The target is the YchJ-like middle NTF2-like domain-containing protein from Gammaproteobacteria.

Target sequence: MLKEVYCPCTQERLYHNCCQPYHNYTKRPNSAEQLMRSRYSAYALNLIDYIIKTWDPSTCPHFSTNKTHNTQWVKLIINRSWENKATHEAFVDFDAFYEQEGQMHRMHEISRFTKKDGGWLYLDGKVS

Starting nanobody, numbered sequentially along the chain: QVQLVESGGGSVQAGGSLRLSCAASGKTFSIKWMGWFRQAPGKEREGVAALTSSGSVTYYADSVKGRFTVSLDNAKNTVYLQMNSLKPEDTALYYCAASDHRGFIGLFTSAFRYWGQGTQVTVSA

Backbone model:
């Protein structure tokens, strides 16, 4: 059980009041943006099961181990989100920042999500 | 299909440097990530470094940060791993890998579809 820590996705709310209910499956994200935030937090916390279970099977890589190397994710900025209702897809444009050797680096992604009977799932994205 | 051929392995004393190369050929236009993995005897294969095919994002395992640098030559479809300040624990078979998955994939071994045959790096005390 994680003690009182700030949630990686905001750095302002406690984890237990932010993403932990999604990570322990007591709540489901109601939007692609909320799903994206919860996946970011899962990457920051190395919660591989959550990453896999929220990934659309058609695009998800096959994961055979739960071990990964942690990136020190330090900041998330969501620039915009939108939905294409004709295709039942949504998009989230964000910047994620990580620290390496005392320097901050930016990863930009426009992530694509689909809504299916169980809720929102991550499909893929364009990283730049 | 994509073929990956590593080169540059060898033996070196602790504190030394080596530069690994990986040439990619075939349907390389679909590749979104390239990276390096390593496997020491009796251990699981682990991620070392990766970068986007554009070079815009680079990503390293904690154990090699500050010592290793991954880079790409777009004109040659070649990825490099510059290894400095080598330690005996860096001794391993080093693999080049590539992925056509779109979006961030970290250093998950299963996210990389294409693999080279590996090049041995041996670091003596």
């Amino acid at each position: 059980m994680l003690k009182e820590v700030y949630c990686p996705c905001t750095q302002e709310r406690l984890y237990h009041n932010c993403c932990q209910p999604y990570h322990n499956y007591t709540k489901r994200p109601n939007s692609a943006e909320q799903l994206m935030r919860s996946r970011y937090s899962a990457y920051a916390l190395n919660l591989i099961d959550y990453i896999i279970k929220t990934w659309d099977p058609s695009t998800c890589p096959h994961f055979s181990t739960n071990k990964t190397h942690n990136t020190q994710w330090v900041k998330l900025i969501i620039n915009r989100s939108w939905e294409n209702k004709a295709t039942h897809e949504a998009f989230v444009d964000f910047d994620a920042f990580y620290e390496q050797e005392g320097q901050m680096h930016r990863m930009h992604e426009i992530s694509r999500f689909t809504k299916k009977d169980g809720g929102w799932l991550y499909l893929d994205g364009k990283v730049s | 299909q994509v073929q990956l051929v590593e080169s540059g392995g060898g033996s070196v004393q602790a504190g030394g440097s080596l530069r690994l190369s990986c040439a990619a050929s075939g349907k390389t236009f679909s590749i979104k990530w390239m990276g390096w993995f390593r496997q020491a005897p009796g251990k699981e294969r682990e991620g070392v470094a990766a970068l986007t095919s554009s070079g815009s994002v680079t990503y390293y395992a904690d154990s090699v940060k500050g010592r290793f640098t991954v880079s790409l030559d777009n004109a040659k479809n070649t990825v490099y791993l510059q290894m400095n300040s080598l330690k005996p624990e860096d001794t391993a078979l080093y693999y080049c890998a590539a992925s056509d998955h779109r979006g961030f994939i970290g250093l998950f071994t299963s996210a990389f579809r294409y693999w080279g045959q590996g090049t041995q790096v041996t670091v003596s005390a």

All structures and binding outcomes here come from computer prediction, not from measurement.

## Round 1

What happens when the starting nanobody, the first template, takes p.Thr58Ile, p.Phe108Asp and p.Ser110Ile? It becomes a much poorer predicted binder, with no reliable pose. In the template, the backbone of CDR2's Thr58 hydrogen-bonds to target Tyr98. In CDR3, Phe108 rests against target Tyr43, Ile48, Phe63 and Thr68, while Ser110 hydrogen-bonds to the target's His62 backbone. Charged aspartate seems ill suited to Phe108's largely hydrophobic surroundings, although any of the three mutations could contribute.

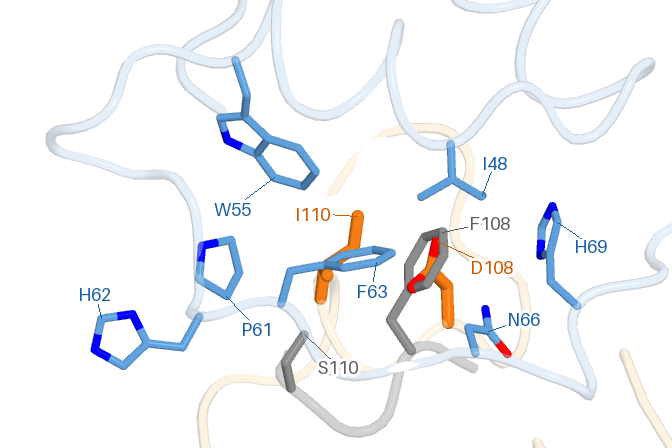
The mutations p.Phe108Asp and p.Ser110Ile near target Ile48, His62 and Phe63, with old side chains gray, new ones orange and target residues blue. The close-ups each come from a single predicted structure, whose polar contacts are dashed; the discussion ignores those that don't recur across predictions.

## Round 2

How do p.Ser56Gly, p.Ser110Thr and p.Ala111Gly fare? The set is computed to be highly unfavorable, and the binder's position becomes uncertain. Ser56 in CDR2 only grazes target Ser128, whereas Ala111 in CDR3 leans on target Pro61. Threonine keeps a hydroxyl at 110, but the glycines remove side chains and may loosen both loops.

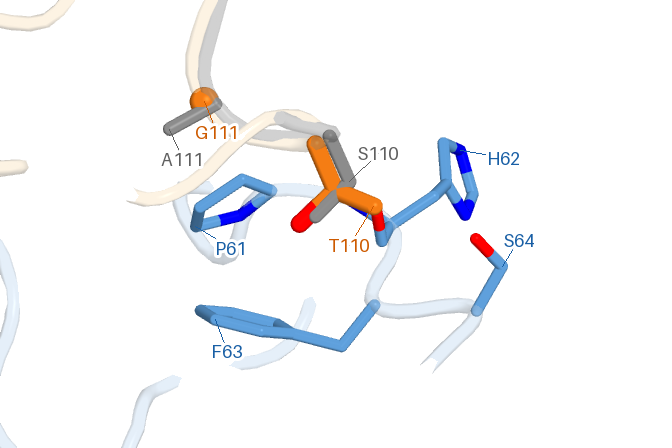
Overlaid on the template's pose, p.Ser110Thr and p.Ala111Gly near target Pro61 and His62.

## Round 3

Does CDR3 accept p.Ile105Phe with p.Leu107Phe? No, this is a far poorer predicted binder, without a dependable pose. Ile105 has no stable target contact, and Leu107 lies against target His69. Two rigid rings might crowd the loop even though they preserve its hydrophobic character.

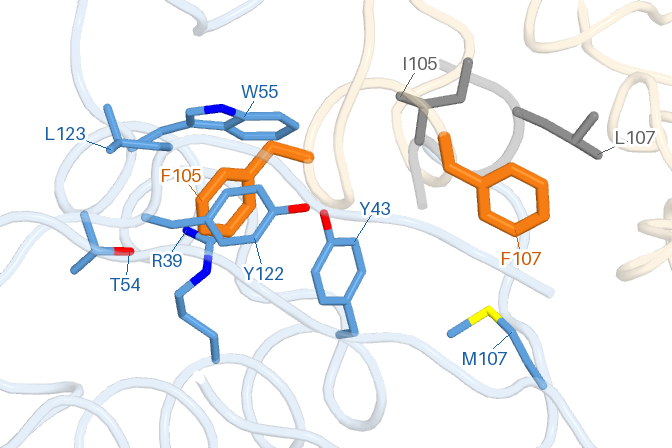
Overlaid on the template's pose, p.Ile105Phe and p.Leu107Phe with target Tyr43, Trp55 and Tyr122.

## Round 4

What follows from p.Arg102Leu and p.Phe108Gly? The pair is computed to be strongly unfavorable, leaving no trustworthy model of the complex. Arg102 in CDR3 sits against target Asp124, and leucine removes the positive charge beside that acid. Glycine at 108 would vacate the space between target Tyr43, Ile48 and Phe63. Either loss could matter.

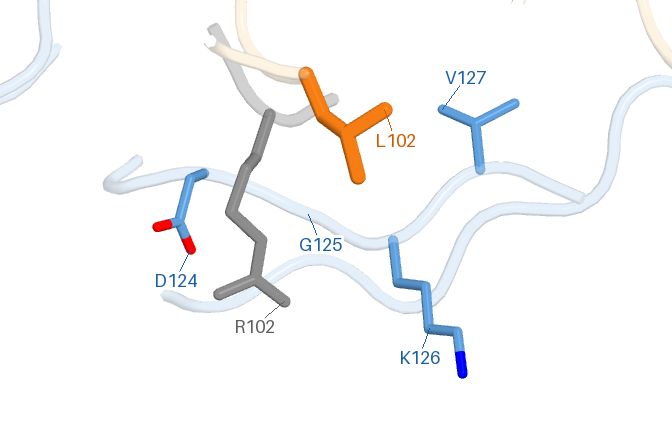
Overlaid on the template's pose, p.Arg102Leu near target Asp124 and Lys126.

## Round 5

What about p.Phe29Ser with p.Ser110Gly? The result is a much poorer predicted binder that cannot be placed reliably. Glycine lacks the hydroxyl that Ser110 offers the target's His62 backbone. Phe29 makes no lasting target contact, but a phenylalanine here often supports CDR1 from within, so the cause may be indirect.

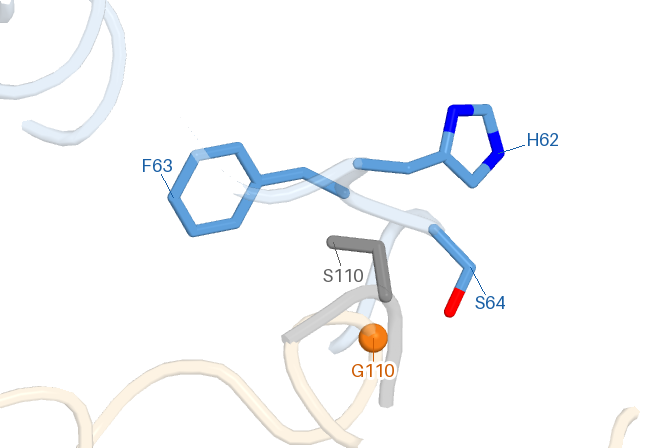
The mutation p.Ser110Gly beside target His62, Phe63 and Ser64.

## Round 6

Can p.Phe108Gly, p.Ser110Ile and p.Ala111Ile work together? They are computed to be very unfavorable, and no convincing pose emerges. Bulk leaves the hydrophobic site by target Tyr43 and appears beside target Pro61 and His62, where the template has small residues. That could leave a cavity in one place and crowding in another.

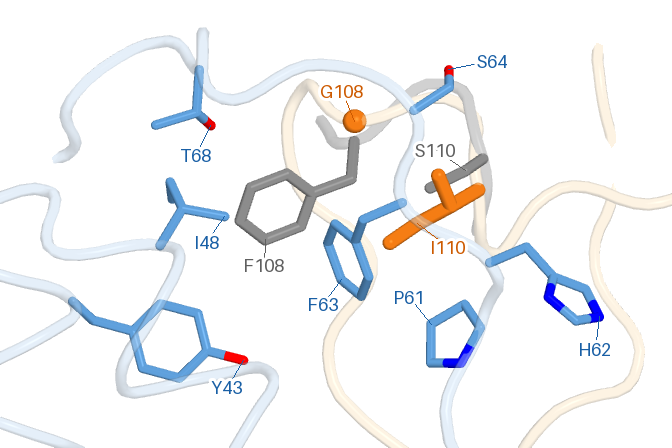
Overlaid on the template's pose, p.Phe108Gly and p.Ser110Ile near target Tyr43, Pro61 and His62.

## Round 7

Where do p.Leu107Phe, p.Phe108Gln and p.Ser110Ile lead? They give a far poorer predicted binder, whose placement is unresolved. Neighboring contacts with target His69, Phe63 and His62 are all altered at once. Glutamine is uncharged, but its polar amide is probably a weak substitute for a ring among hydrophobic residues.

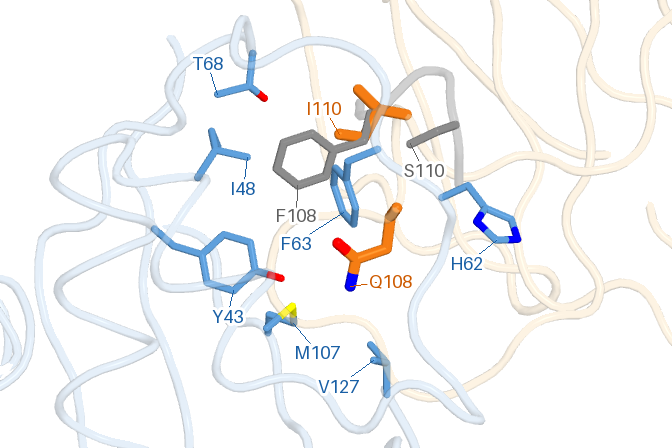
Overlaid on the template's pose, p.Phe108Gln and p.Ser110Ile near target Tyr43, His62 and Phe63.

## Round 8

What is the effect of p.Gly103Ser and p.Phe108Trp? Together they are computed to be highly unfavorable, with no settled pose. Gly103 in CDR3 pairs backbone to backbone with target Gly125, a close approach that may leave no room for a side chain. Tryptophan enlarges the ring at 108 while keeping it aromatic, and its own effect cannot be separated here.

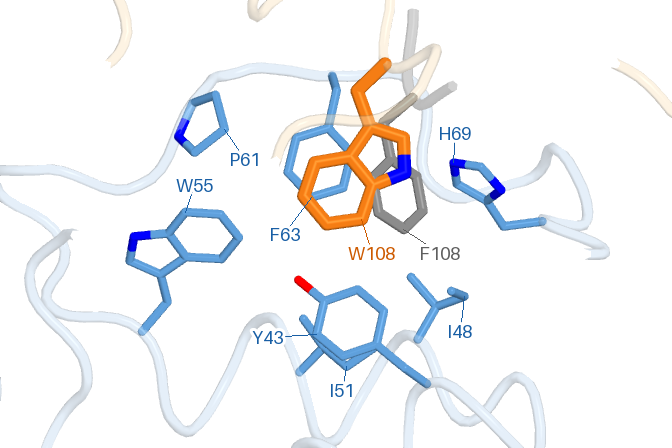
The mutation p.Phe108Trp among target Tyr43, Ile48, Trp55 and Phe63.

## Round 9

How does the template respond to p.Phe108Pro and p.Ser110Asp? It becomes a much poorer predicted binder and loses its defined pose. Proline constrains the backbone and cannot match phenylalanine's reach toward target Tyr43. Aspartate brings negative charge toward the target's backbone at His62, where carbonyl oxygens might repel it.

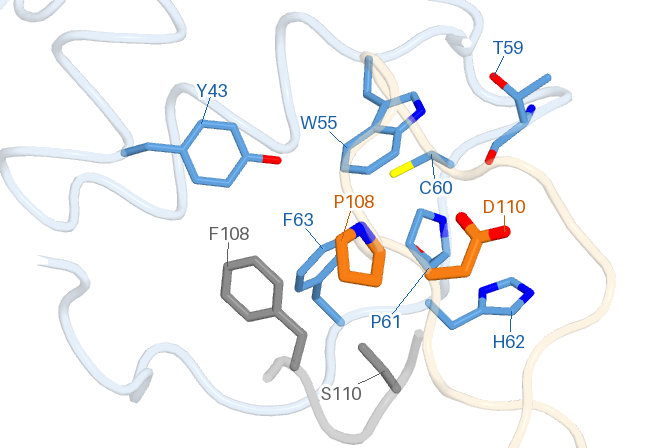
Overlaid on the template's pose, p.Phe108Pro and p.Ser110Asp near target Tyr43, His62 and Phe63.

## Round 10

Is there room for p.Thr52Trp and p.Arg102Phe? This pair is computed to be strongly unfavorable, and the binder's location is unclear. Thr52 in CDR2 touches target Val127, where tryptophan may be too large. Phenylalanine also replaces the flexible, charged side chain next to target Asp124.

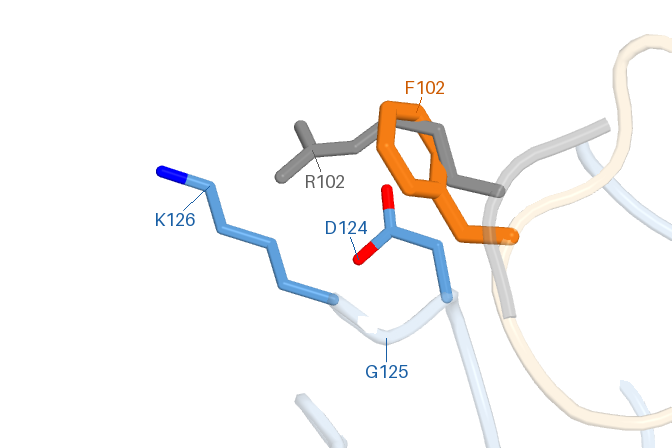
The mutation p.Arg102Phe beside target Asp124, Gly125 and Lys126.

## Round 11

What do p.Lys32Gly, p.Tyr59Gly and p.Phe108Trp produce? The variant is a better predicted binder and becomes the template, with all three mutations carried forward. Trp108 keeps the contacts with target Tyr43, Ile48 and Phe63, gives up Thr68, and reaches Ile51 and Trp55. The larger ring plausibly fills this hydrophobic pocket more fully.

Position 32 in CDR1 has no regular target contact before or after, while Gly59 in CDR2 loses tyrosine's packing and hydrogen bond with target Thr71. Elsewhere, Val57 gains contact with target Val127, and Arg102 trades target Asp124 for a backbone hydrogen bond with that same valine. His101 loses its bond to target Thr59, and Leu107 its packing on target His69.

No single mutation can claim the gain. Since Trp108 also appears in round 8, the companion mutations evidently matter.

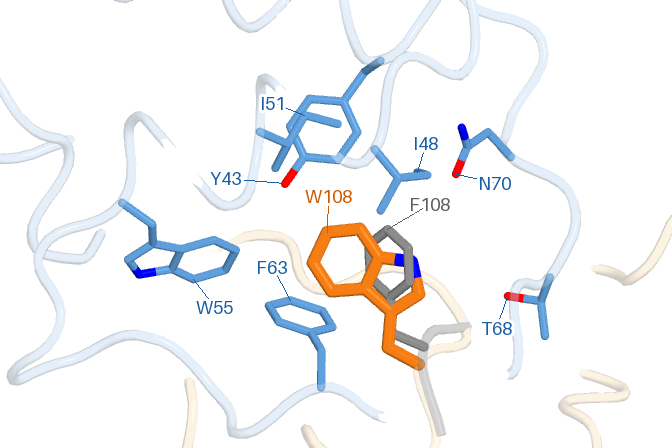
The mutation p.Phe108Trp among target Tyr43, Ile48, Ile51, Trp55 and Phe63.

## Round 12

How do p.His101Val and p.Ile105His affect the new template? They make it a far poorer predicted binder, lacking a credible pose. In CDR3, His101 rests on target Pro61 and Ile105 just brushes target Trp55. Valine may not reproduce the ring's packing on proline, and a polar histidine at 105 might disturb the loop.

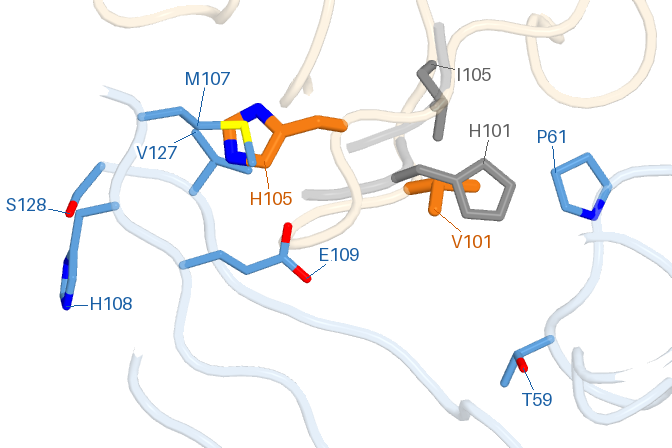
Overlaid on the template's pose, p.His101Val and p.Ile105His with target Pro61, Met107 and Glu109.

## Round 13

What comes of p.Val57Ile, p.Arg102Ala and p.Ser110Val? The trio is computed to be very unfavorable, and no pose can be trusted. Val57 nestles against target Tyr98, Met107 and Val127, where an extra carbon may not fit. Valine cannot make Ser110's hydrogen bonds to the target backbone at His62 and Phe63. Alanine could in principle keep Arg102's backbone bond, so the contacts do not single out a cause.

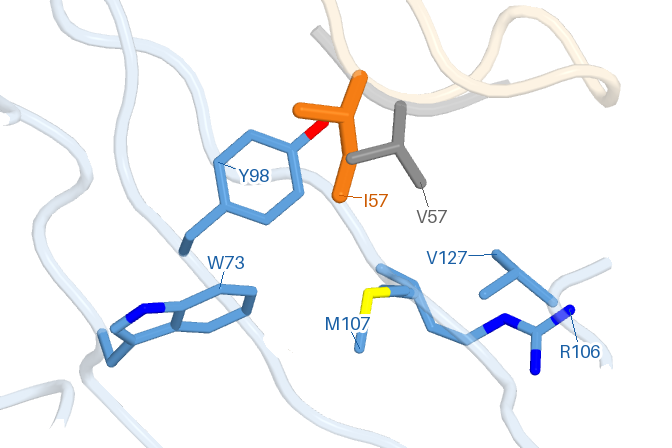
The mutation p.Val57Ile near target Tyr98, Met107 and Val127.

## Round 14

Can two glycines give way to charges, through p.Gly59Asp and p.Gly103Arg? The outcome is a much poorer predicted binder with an undetermined pose. Gly59 has no consistent target contact to lose, but Gly103 still pairs with target Gly125. As in round 8, a side chain at 103 may obstruct that pairing, though the aspartate could also contribute.

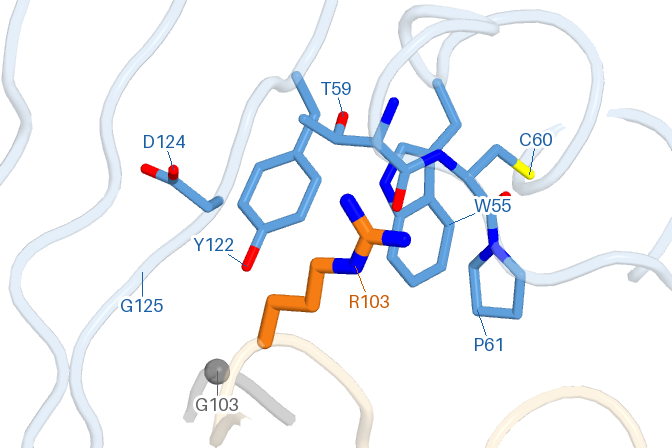
Overlaid on the template's pose, p.Gly103Arg near target Tyr122, Asp124 and Gly125.

## Round 15

How does CDR3 handle p.Arg102Leu, p.Leu107Phe and p.Ser110Val? The combination is computed to be highly unfavorable, with no clear docking position. In the template, Arg102 and Leu107 use their backbones to bond with target Val127 and Thr68, respectively, and Ser110 bonds to target His62 and Phe63. The new side chains may reshape the loop enough to misalign these bonds.

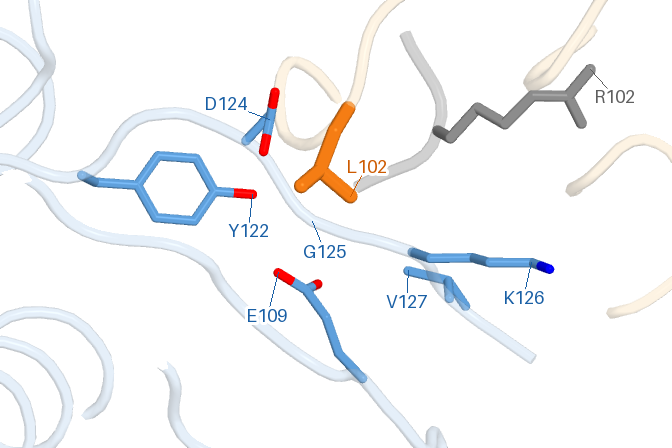
Overlaid on the template's pose, p.Arg102Leu near target Asp124, Lys126 and Val127.

## Round 16

What happens in CDR2 with p.Ser56Thr, p.Val57Ala and p.Thr58Leu? The variant is a poorer predicted binder, though it keeps a pose. Where Ser56 only skims the target, Thr56 meets target Met107 and hydrogen-bonds to the Ser128 backbone. Ser54 also gains contact with target Ser128.

However, Ala57 loses valine's packing on target Tyr98, Met107 and Val127, making a backbone bond to Tyr98 instead. Leu58 lies against that tyrosine but loses threonine's hydrogen bonds to it and to target Gln100. These losses presumably outweigh the gains.

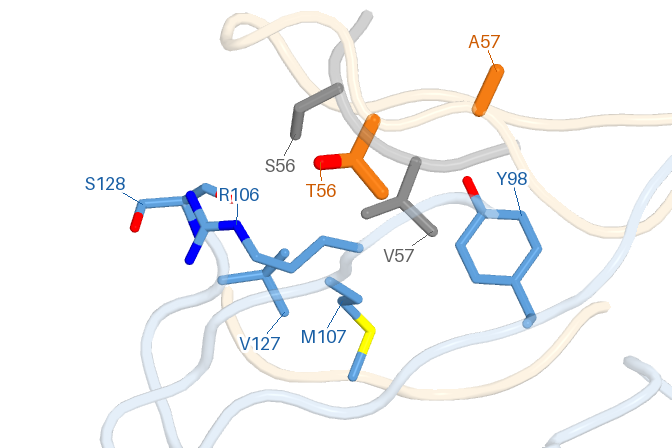
The mutations p.Ser56Thr and p.Val57Ala near target Tyr98, Met107, Val127 and Ser128.

## Round 17

What results from p.Ser56Val with p.Ser110Gly? The pair is computed to be favorable, and both mutations enter the template. Val56 packs against target Met107 and Val127, nonpolar partners that suit it better than serine. Val57 gives up its packing on those two and on target Tyr98, and bonds to Tyr98 through its backbone. Thr58 gains packing on that tyrosine and a backbone bond to target Thr71.

Gly110 only brushes target Pro61 and His62, so serine's hydrogen bonds are dispensable in this setting. The new CDR2 arrangement is a plausible source of the gain, but neither mutation is tested alone.

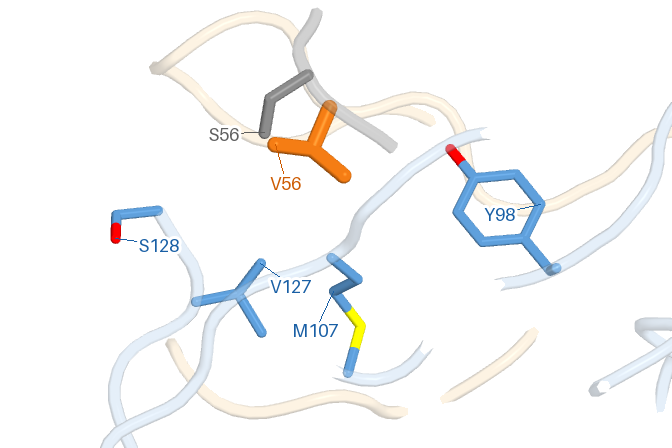
The mutation p.Ser56Val near target Tyr98, Met107, Val127 and Ser128.

## Round 18

What do p.Gly59Tyr and p.Leu107Phe do to this template? They yield a much poorer predicted binder, although a pose remains. The restored Tyr59 settles against target His69, which Gly59 scarcely reaches. Phe107 loses leucine's packing on that histidine, hinting that the two rings compete for space.

His101 gains contact with target Trp55 and Asp124, and Trp108 trades target Trp55 for Ile48. Meanwhile Thr58 loses its packing on target Tyr98, and Arg102 its backbone bond to target Val127. The disturbance thus seems to spread through both loops.

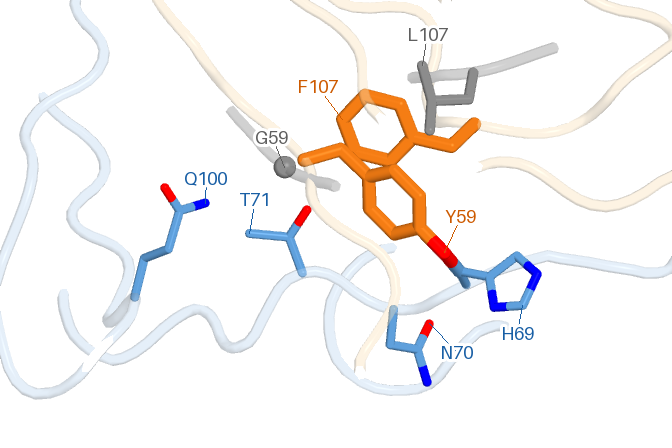
The mutations p.Gly59Tyr and p.Leu107Phe near target His69, Asn70 and Thr71.

## The resulting design

The best design is the template from round 17, carrying p.Lys32Gly, p.Ser56Val, p.Tyr59Gly, p.Phe108Trp and p.Ser110Gly. It is a far better predicted binder than the starting nanobody, with moderate confidence in the modelled interface.

Final sequence: QVQLVESGGGSVQAGGSLRLSCAASGKTFSIGWMGWFRQAPGKEREGVAALTSSGVVTGYADSVKGRFTVSLDNAKNTVYLQMNSLKPEDTALYYCAASDHRGFIGLWTGAFRYWGQGTQVTVSA

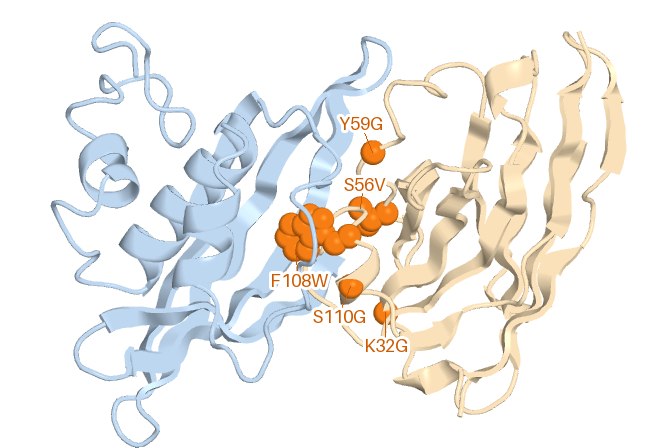
The whole final complex, with the target pale blue, the binder pale orange and side chains that differ from the start as orange spheres.

## What this target asks of a binder

The predictions favor two hydrophobic anchors in CDR3. Trp108 sits against target Tyr43, Trp55 and Phe63, and Phe104, never mutated, against target Tyr43, Trp73 and Met107. Between the loops and the target's last strand, they favor glycine at 103 and arginine at 102, whose backbones pair with target Gly125 and Val127. His101 and Ala111 cover target Pro61, and Leu107 covers target His69.

In CDR2, the predictions favor compact, branched residues: Thr52 and Val56 against target Val127, with Val56 also on Met107, and Val57 and Thr58 at target Tyr98. The framework adds Tyr60 against target Gln100 and a salt bridge from Glu44 to target Lys67. Positions 59 and 110 can be as small as glycine.

Because mutations always come in groups, the cautions are inferences. The predictions argue against a nonaromatic residue at 108, any side chain at 103, replacing Arg102, phenylalanine at 107, and anything larger than serine at 110.